Reading mutations in a nanobody against a Marinobacter thioesterase

Target sequence: MTSYITTPIQTRMTDFDAYGHINNVSYVNFLEIARVQSFEEVLQVDLSRYTGLTAKTEISYLRPITRETAIAVNMGVNEIGNKSVNLALEVVDANDHSAVFAKAEIVQVTFDLKTGKPCPHTEEMRGQLEALKNGEADFTQAA

Starting nanobody sequence: DVQLVESGGGLVQPGGSLRLSCAASESRFRILSIAWYRQGPGEQRELVAVITSKGRTNYADSVKGRFTISRDNAKNMVYLLMSNLRPEDTAVYYCNRNIFAPWGQGTQVTVSS

Co-folded model of the target and the binder:
């Protein structure tokens, strides 16, 4: 992926298994943190009105992560549907983004919380997703 | 999955106040958007209020100015402070993270003199 949002991840003692490696459930938590923070803070989606409900998560675990490693999650866009988006995510070394610990795809569906139904992306949201997909703006930081 | 438990309902007179609580069981709470819904007798469940992980809020028009949603991430709690209650606020109140997650038992609020 050529354009992405980077989310630094603060790990906790409970994220590690008895062997000192990040457990598989914690990878899911890291992806969710990155997705939610990217949409609310960087893509500026009003999550109190429009939410992204995860329809599918696919994770490939490539390398274990140890306690000494600072980690981040990179999130880009693979494809944009009418009401859905396919997100590409990588769990990486925060100091070397070529060091990939896991790769994931998340399909999420846009929901209007007021109606309780799927809806198309707003025009603003679609524009932001297209810009991220195509590398048309600098999305280098989630707050 | 996160278990959410509603509490704080009761009988209150019109014009009164009540605070509902939504308690989360563990650790993923701070990344969740949490919403309050309500369902009156024979009615469909309706959205009341939403709070995002970063504290942004939204309210149904029927409760704006009277209800306040808030969260305490250290305690894994979301609250709904209901003020100036009216008989039409009578309902079972539920909190949930999304419409696909299992619903709890809810907490009954009855506004009657």
């Amino acid at each position: 992926m050529t354009s992405y949002i980077t989310t630094p991840i603060q790990t906790r003692m409970t994220d590690f298994d008895a062997y000192g490696h990040i457990n598989n459930v914690s990878y899911v938590n890291f992806l969710e943190i990155a997705r939610v923070q990217s949409f609310e803070e960087v893509l500026q989606v009003d999550l109190s009105r429009y939410t992204g409900l995860t329809a599918k998560t696919e994770i490939s675990y490539l390398r274990p992560i140890t306690r000494e490693t600072a980690i981040a999650v990179n999130m880009g866009v693979n494809e944009i549907g009418n009401k859905s988006v396919n997100l590409a995510l990588e769990v990486v070394d925060a100091n070397d983004h070529s060091a990939v610990f896991a790769k994931a795809e998340i399909v999420q569906v846009t929901f209007d919380l007021k109606t309780g139904k799927p809806c198309p992306h707003t025009e603003e949201m679609r524009g932001q997703l297209e810009a991220l997909k195509n590398g048309e703006a600098d999305f280098t930081q989630a707050a | 999955d996160v278990q959410l438990v509603e509490s704080g309902g009761g009988l209150v007179q019109p014009g009164g106040s009540l605070r509902l609580s939504c308690a989360a069981s563990e650790s993923r709470f701070r990344i969740l958007s949490i919403a309050w819904y309500r369902q009156g007798p024979g009615e469909q469940r309706e959205l009341v209020a939403v709070i995002t992980s970063k504290g942004r809020t939204n309210y149904a028009d029927s409760v704006k100015g009277r209800f306040t949603i808030s969260r305490d991430n250290a305690k894994n709690m979301v609250y709904l402070l209901m003020s100036n209650l009216r008989p039409e606020d009578t309902a079972v109140y539920y909190c949930n993270r999304n419409i696909f997650a299992p619903w709890g038992q809810g907490t009954q609020v009855t506004v009657s003199s």

The site on the thioesterase includes a loop carrying Gln10 and Arg12, nearby Asp15, a helical stretch from Asn29 to Glu41, a loop from Asp46 to Arg49, and a largely nonpolar patch around Leu53, Phe111 and Leu113. The starting nanobody meets it mainly through its three binding loops, CDR1, CDR2 and CDR3.

All structures and binding effects here are inferred by computation, not observed. Numbering runs sequentially along each chain rather than by an antibody scheme. Mutations are always in the binder, and each trial is compared with the current lead, the best design so far.

1. What does S27W do in CDR1, where Ser27 only grazes target Arg12? It is predicted to be harmless but brings no clear gain, so the starting design remains the current lead. Tryptophan lies against target Gln10 and Arg12, yet extra surface alone seems to count for little here.

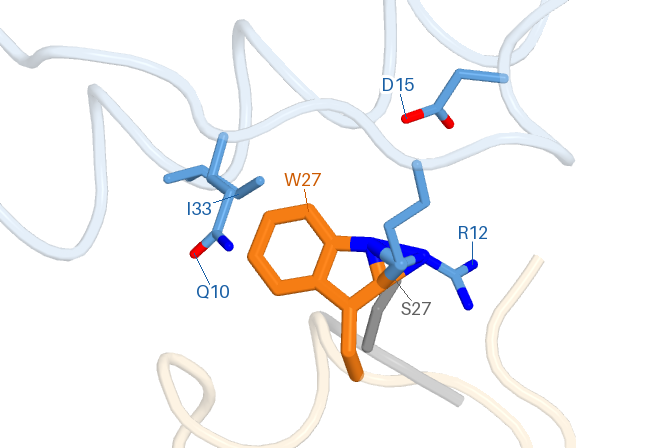
S27W near target Gln10, Arg12 and Asp15, with the old side chain gray, the new one orange and target residues blue. Throughout, dashed lines are the polar contacts of just the one model drawn; only those that persist from model to model count as bonds in the text.

2. Ile31 in CDR1 rests on target Ile33; how does I31Y fare? The mutation is predicted to be helpful and enters the current lead. The pose shifts, and Tyr31 touches both target Ile33 and Gln37, with a backbone hydrogen bond to the latter. The larger ring probably covers more of this helix.

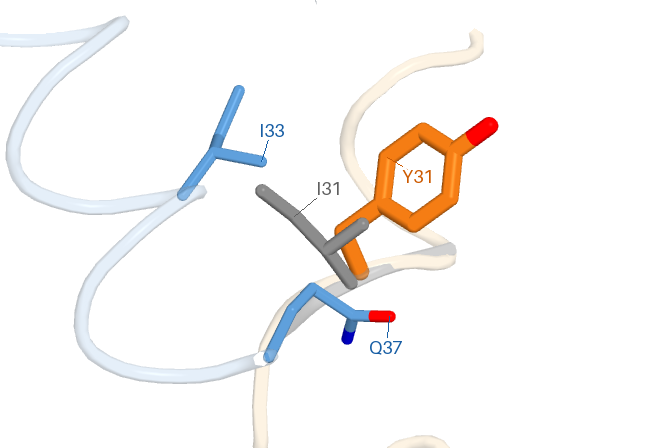
I31Y beside target Ile33 and Gln37.

3. In CDR1, Arg28 now hydrogen-bonds to the backbone of target Gln10 and forms a salt bridge with target Asp15. In CDR2, Arg56 touches target Asp46 and Thr57 skims target Ser48. What follows from R28K, R56Y and T57Q? Together they are predicted to be very harmful. No reliable binding arrangement emerges, so blame cannot be assigned, although lysine offers fewer hydrogen-bond donors than arginine.

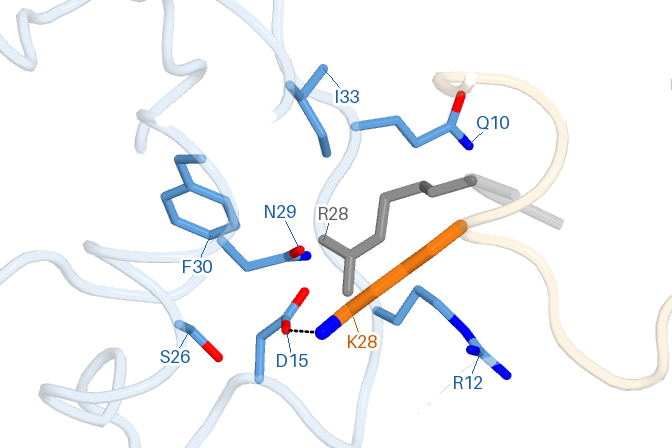
R28K near target Gln10, Arg12 and Asp15.

4. What about S33W and S53K, given that Ser33 in CDR1 brushes target Leu47 and Ser53 in CDR2 hydrogen-bonds to target Gln37 and Glu40? The pair is predicted to be strongly harmful. The binder cannot be placed with confidence, perhaps because one or both larger side chains crowd the interface.

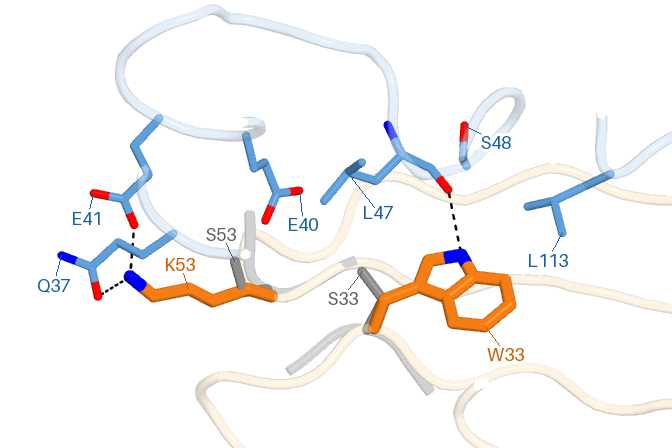
S33W and S53K near target Gln37, Glu40 and Leu47.

5. Glu26 in CDR1 pairs with target Arg12, Ser33 lightly meets target Leu47, and Asn58 in CDR2 lies against target Ser48. How do E26Y, S33K and N58P perform? This set is predicted to be very harmful and leaves the pose uncertain. Lost charge pairing, crowding or a backbone distorted by proline could each contribute.

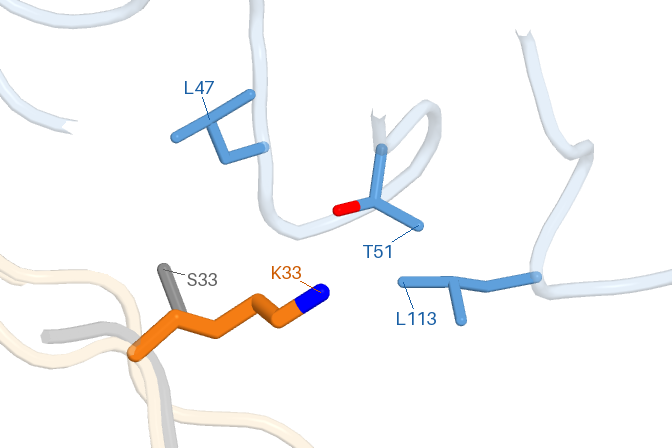
S33K, overlaid on the earlier pose, near target Leu47 and Leu113.

6. What happens with R28K, Y31A and L32I, where Arg28 bonds to target Gln10 and Asp15, Tyr31 covers target Ile33 and Gln37, and Leu32 touches target Glu32? The combination is predicted to be severely harmful, with no dependable pose. Losing the ring is a plausible cause, but these CDR1 mutations cannot be separated.

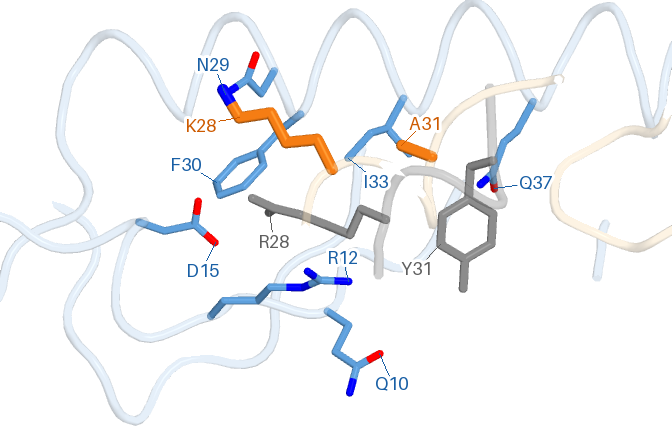
R28K and Y31A near target Gln10, Asp15, Ile33 and Gln37.

7. Glu26 forms a salt bridge with target Arg12; what comes of shortening it with E26D? This is predicted to be helpful, and Asp26 joins the current lead. The salt bridge persists, while binder Asn98 loses touch with target Leu53. The contacts do not explain the gain.

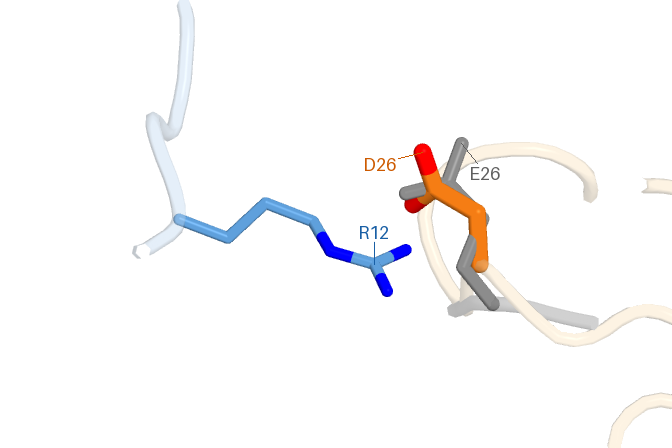
E26D beside target Arg12.

8. How does R28N fare, when Arg28 bonds to target Gln10 and Asp15 and lies along target Arg12 and Ile33? It is predicted to be very harmful. Asparagine only skims Arg12 and Ile33, and binder Tyr31 and Leu32 lose contacts too. With serine at 27, the loop apparently depends on this arginine to reach target Asp15.

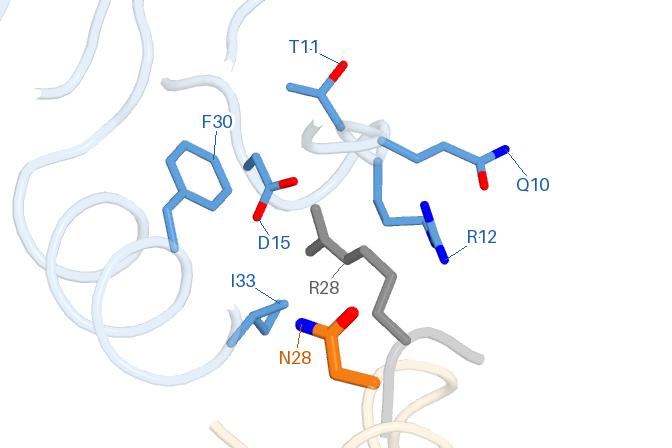
R28N near target Gln10, Arg12, Asp15 and Ile33.

9. Tyr31 spans target Ile33 and Gln37; what does Y31T do? On its own it is predicted to be strongly harmful, and no trustworthy pose remains. Threonine is probably too small to supply the coverage given by tyrosine or, less well, the original isoleucine.

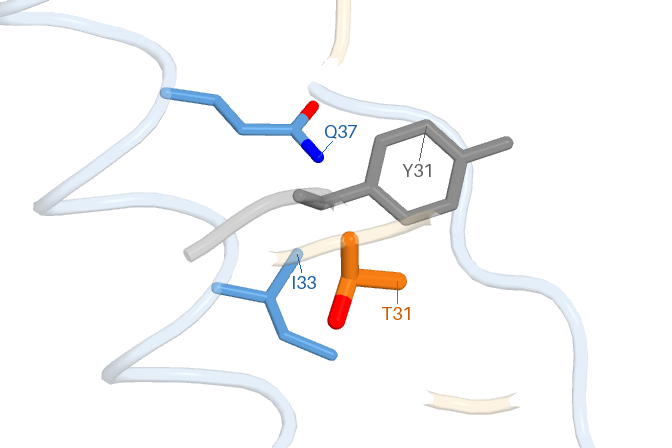
Y31T beside target Ile33 and Gln37.

10. What results from S27R and I99F, where Ser27 grazes target Arg12 and Ile99 in CDR3 rests on target Leu53? The pair is predicted to be very harmful. In a shifted pose, Arg27 pairs with target Asp15, binder Arg28 loses its bond to target Gln10, and Phe99 finds no stable contact. The adjacent arginines may compete, or the ring may fit poorly.

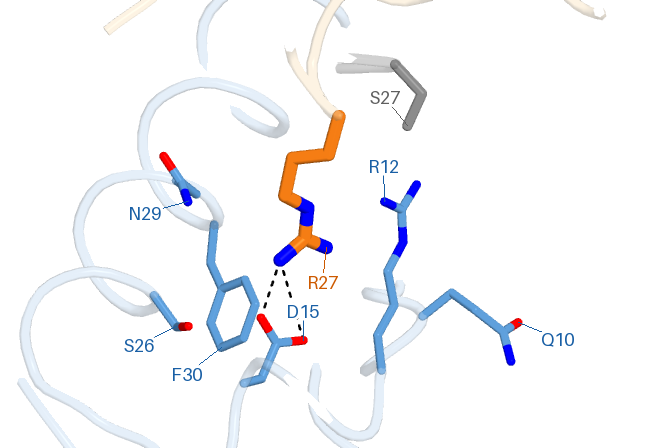
S27R near target Gln10, Arg12 and Asp15.

11. Ser27 skims target Arg12, Arg28 bonds to target Gln10 and Asp15, and Ser33 brushes target Val36 and Leu47. What do S27R, R28N and S33P do together? They are predicted to be very helpful, and all enter the current lead. Arg27 takes over the Gln10 and Asp15 interactions and adds a backbone hydrogen bond to Arg12. Asn28 hydrogen-bonds to target Glu32 and the backbone of target Asn29, while Pro33 settles against Leu47. Unlike in trial 8, a neighboring arginine now serves Asp15, which likely frees position 28 for the helix. Proline's share is unknown.

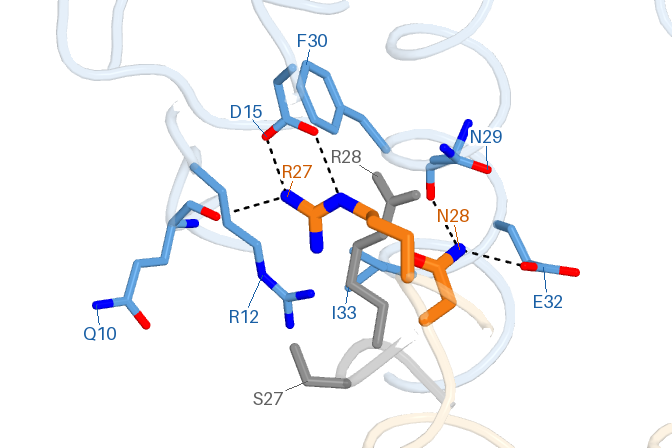
S27R and R28N near target Gln10, Arg12, Asp15, Asn29 and Glu32.

12. Asn28 hydrogen-bonds to target Asn29 and Glu32; what is the effect of the reversion N28R? It is predicted to be strongly harmful. Arginine touches the helix without those bonds, and binder Arg27 loses its backbone bond to target Arg12. The best residue at 28 thus appears to depend on what occupies 27.

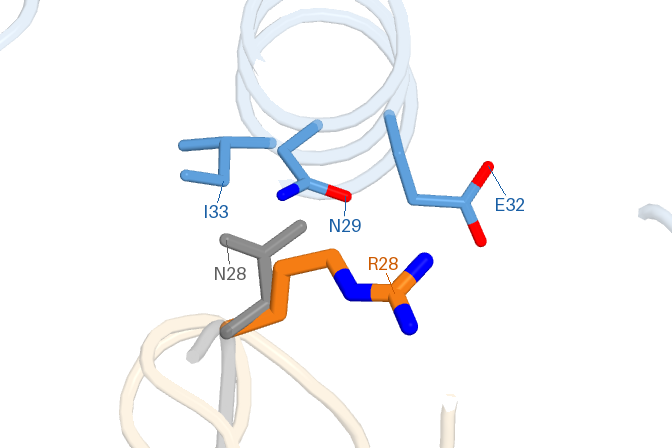
N28R beside target Asn29, Glu32 and Ile33.

13. How do R56K and F100R fare, with Arg56 paired to target Asp46 and Phe100 in CDR3 resting on target Leu53? Jointly they are predicted to be helpful, and both are carried forward. Lys56 preserves the salt bridge. Arg100 still lies against Leu53 and adds a hydrogen bond to the backbone of target Thr54, while binder Ile99 gains contact with target Leu53 and Gly116. Arginine's nonpolar stem and polar tip may suit this spot, though neither mutation is tested alone.

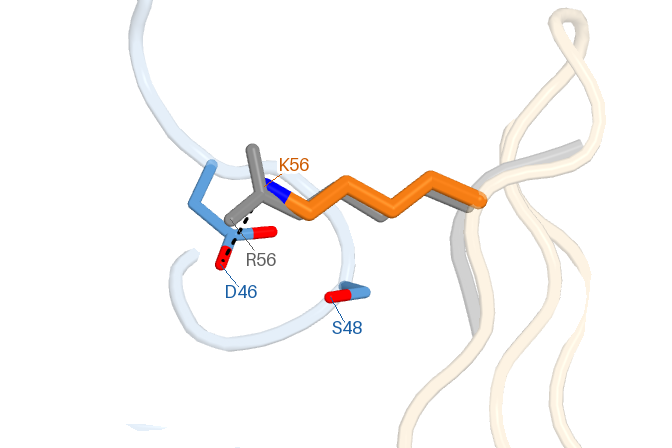
R56K near target Asp46 and Ser48.

14. Asn28 bonds to target Asn29 and Glu32, Tyr31 covers target Ile33 and Gln37, and Thr57 grazes target Ser48. What follows from N28S, Y31R and T57D? The trio is predicted to be very harmful. Arg31 retains the helix contacts and reaches the backbone of target Pro8, and Asp57 still only skims Ser48. However, Ser28 lacks asparagine's bonds and binder Arg27 loses its bonds to target Gln10 and Arg12, suggesting a loosened CDR1.

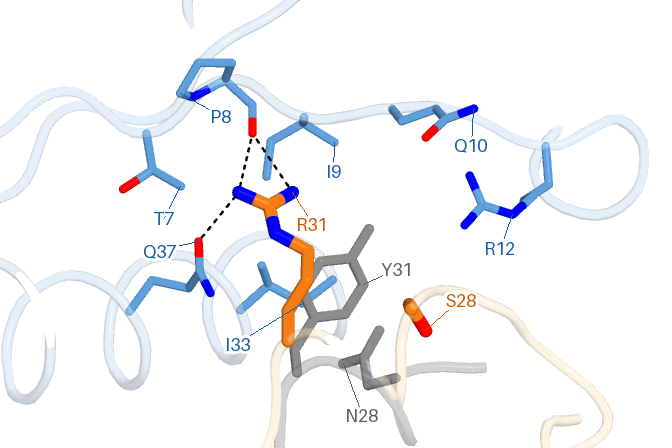
N28S and Y31R near target Pro8, Arg12, Ile33 and Gln37.

15. What about R30Y, T52D and R97P, where Arg30 in CDR1 sits near like-charged target Arg12, Thr52 in CDR2 hydrogen-bonds to target Glu40, and Arg97 in CDR3 pairs with target Glu32? These are predicted to be severely harmful. Tyr30 only brushes target Gln37, Pro97 makes no lasting contact, and Asp52 brings negative charge close to target Glu40 and Asp46. Repulsion and the lost salt bridge are both plausible causes.

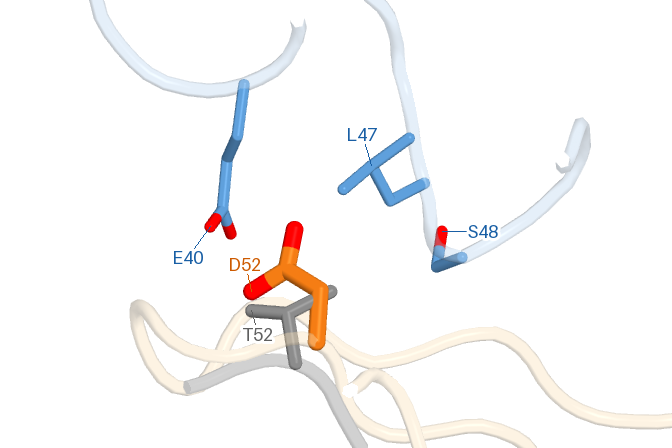
T52D near target Glu40, Leu47 and Ser48.

16. Asn98 in CDR3 lies against target Leu53; what does N98T do? It is predicted to be harmless, with no clear benefit, so the current lead keeps asparagine. Threonine meets target Leu113 instead, apparently an even trade between leucines.

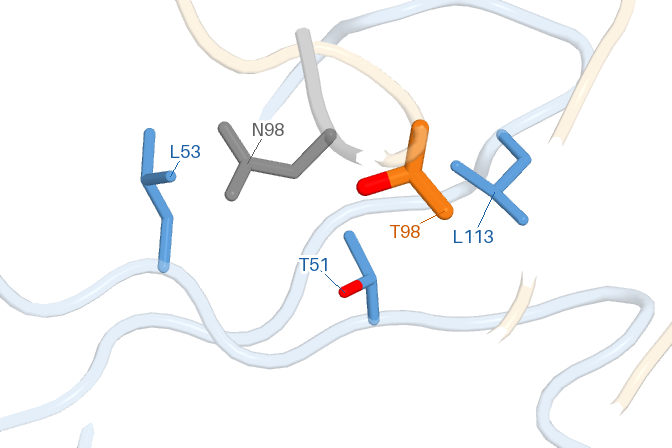
N98T near target Leu53 and Leu113.

17. Arg27 bonds to target Gln10, Arg12 and Asp15, Tyr31 covers target Ile33 and Gln37, and Pro33 touches target Leu47. How do R27L, Y31L and P33F perform? This set is predicted to be very harmful, and the binder has no convincing placement. Leucine cannot make arginine's salt bridge, and phenylalanine may crowd position 33, but neither effect is isolated.

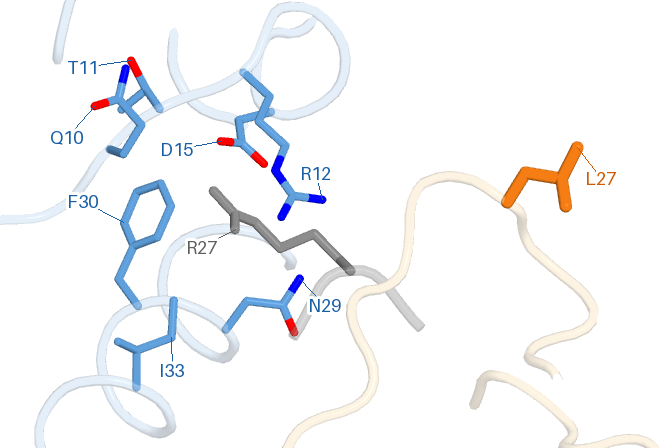
R27L, overlaid on the earlier pose, near target Gln10, Arg12 and Asp15.

18. What comes of R27I, N28K and R100N, where Arg27 bonds to target Gln10, Arg12 and Asp15, Asn28 to target Asn29 and Glu32, and Arg100 to target Thr54? Together they are predicted to be harmful. Ile27 merely rests on Arg12, Lys28 bonds to Asn29 but not Glu32, and Asn100 only skims target Leu53 and Thr54. The thinner polar network probably accounts for the decline.

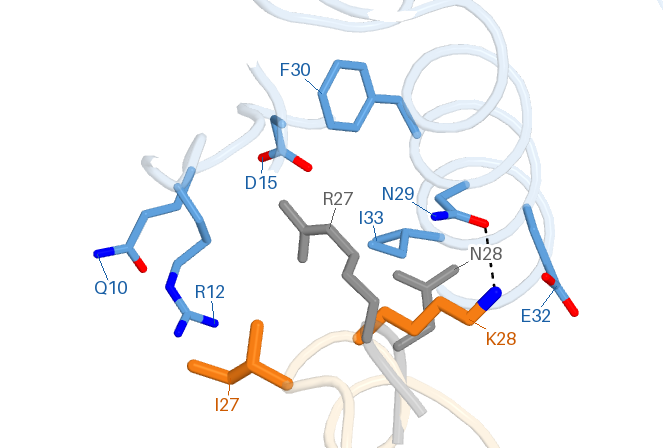
R27I and N28K near target Arg12, Asp15, Asn29 and Glu32.

The best design overall comes from trial 13 and carries E26D, S27R, R28N, I31Y, S33P, R56K and F100R. It is predicted to bind much better than the start, with a confidently modelled interface.

Final sequence: DVQLVESGGGLVQPGGSLRLSCAASDRNFRYLPIAWYRQGPGEQRELVAVITSKGKTNYADSVKGRFTISRDNAKNMVYLLMSNLRPEDTAVYYCNRNIRAPWGQGTQVTVSS

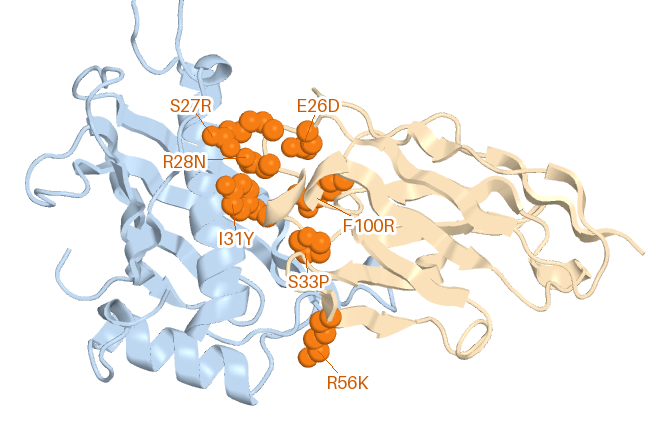
The whole final complex, with the target pale blue, the binder pale orange and side chains that differ from the start as orange spheres.

For this target, the predictions favor one CDR1 arginine reaching target Asp15 and the backbone of target Gln10. The best arrangement has it at 27, with asparagine at 28 bonding to target Asn29 and Glu32. They also favor tyrosine at 31 over target Ile33 and Gln37, aspartate over glutamate at 26, and a compact residue at 33, although that position is never changed alone.

In CDR2, the favored design presents small hydroxyl side chains at 52 and 53 to target Glu40, and positive charges at 54 and 56 to target Glu41 and Asp46. In CDR3, Arg97 pairs with target Glu32, Ile99 covers target Leu53 and Phe111, and Arg100 combines contact with Leu53 and a bond to target Thr54. Position 98 accepts asparagine or threonine.

The predictions argue against leaving target Asp15 without its arginine, placing arginines at both 27 and 28, or shrinking Tyr31 to threonine. On the weaker evidence of combined mutations, they also disfavor bulk at 33 or 53, negative charge at 52 and proline at 97.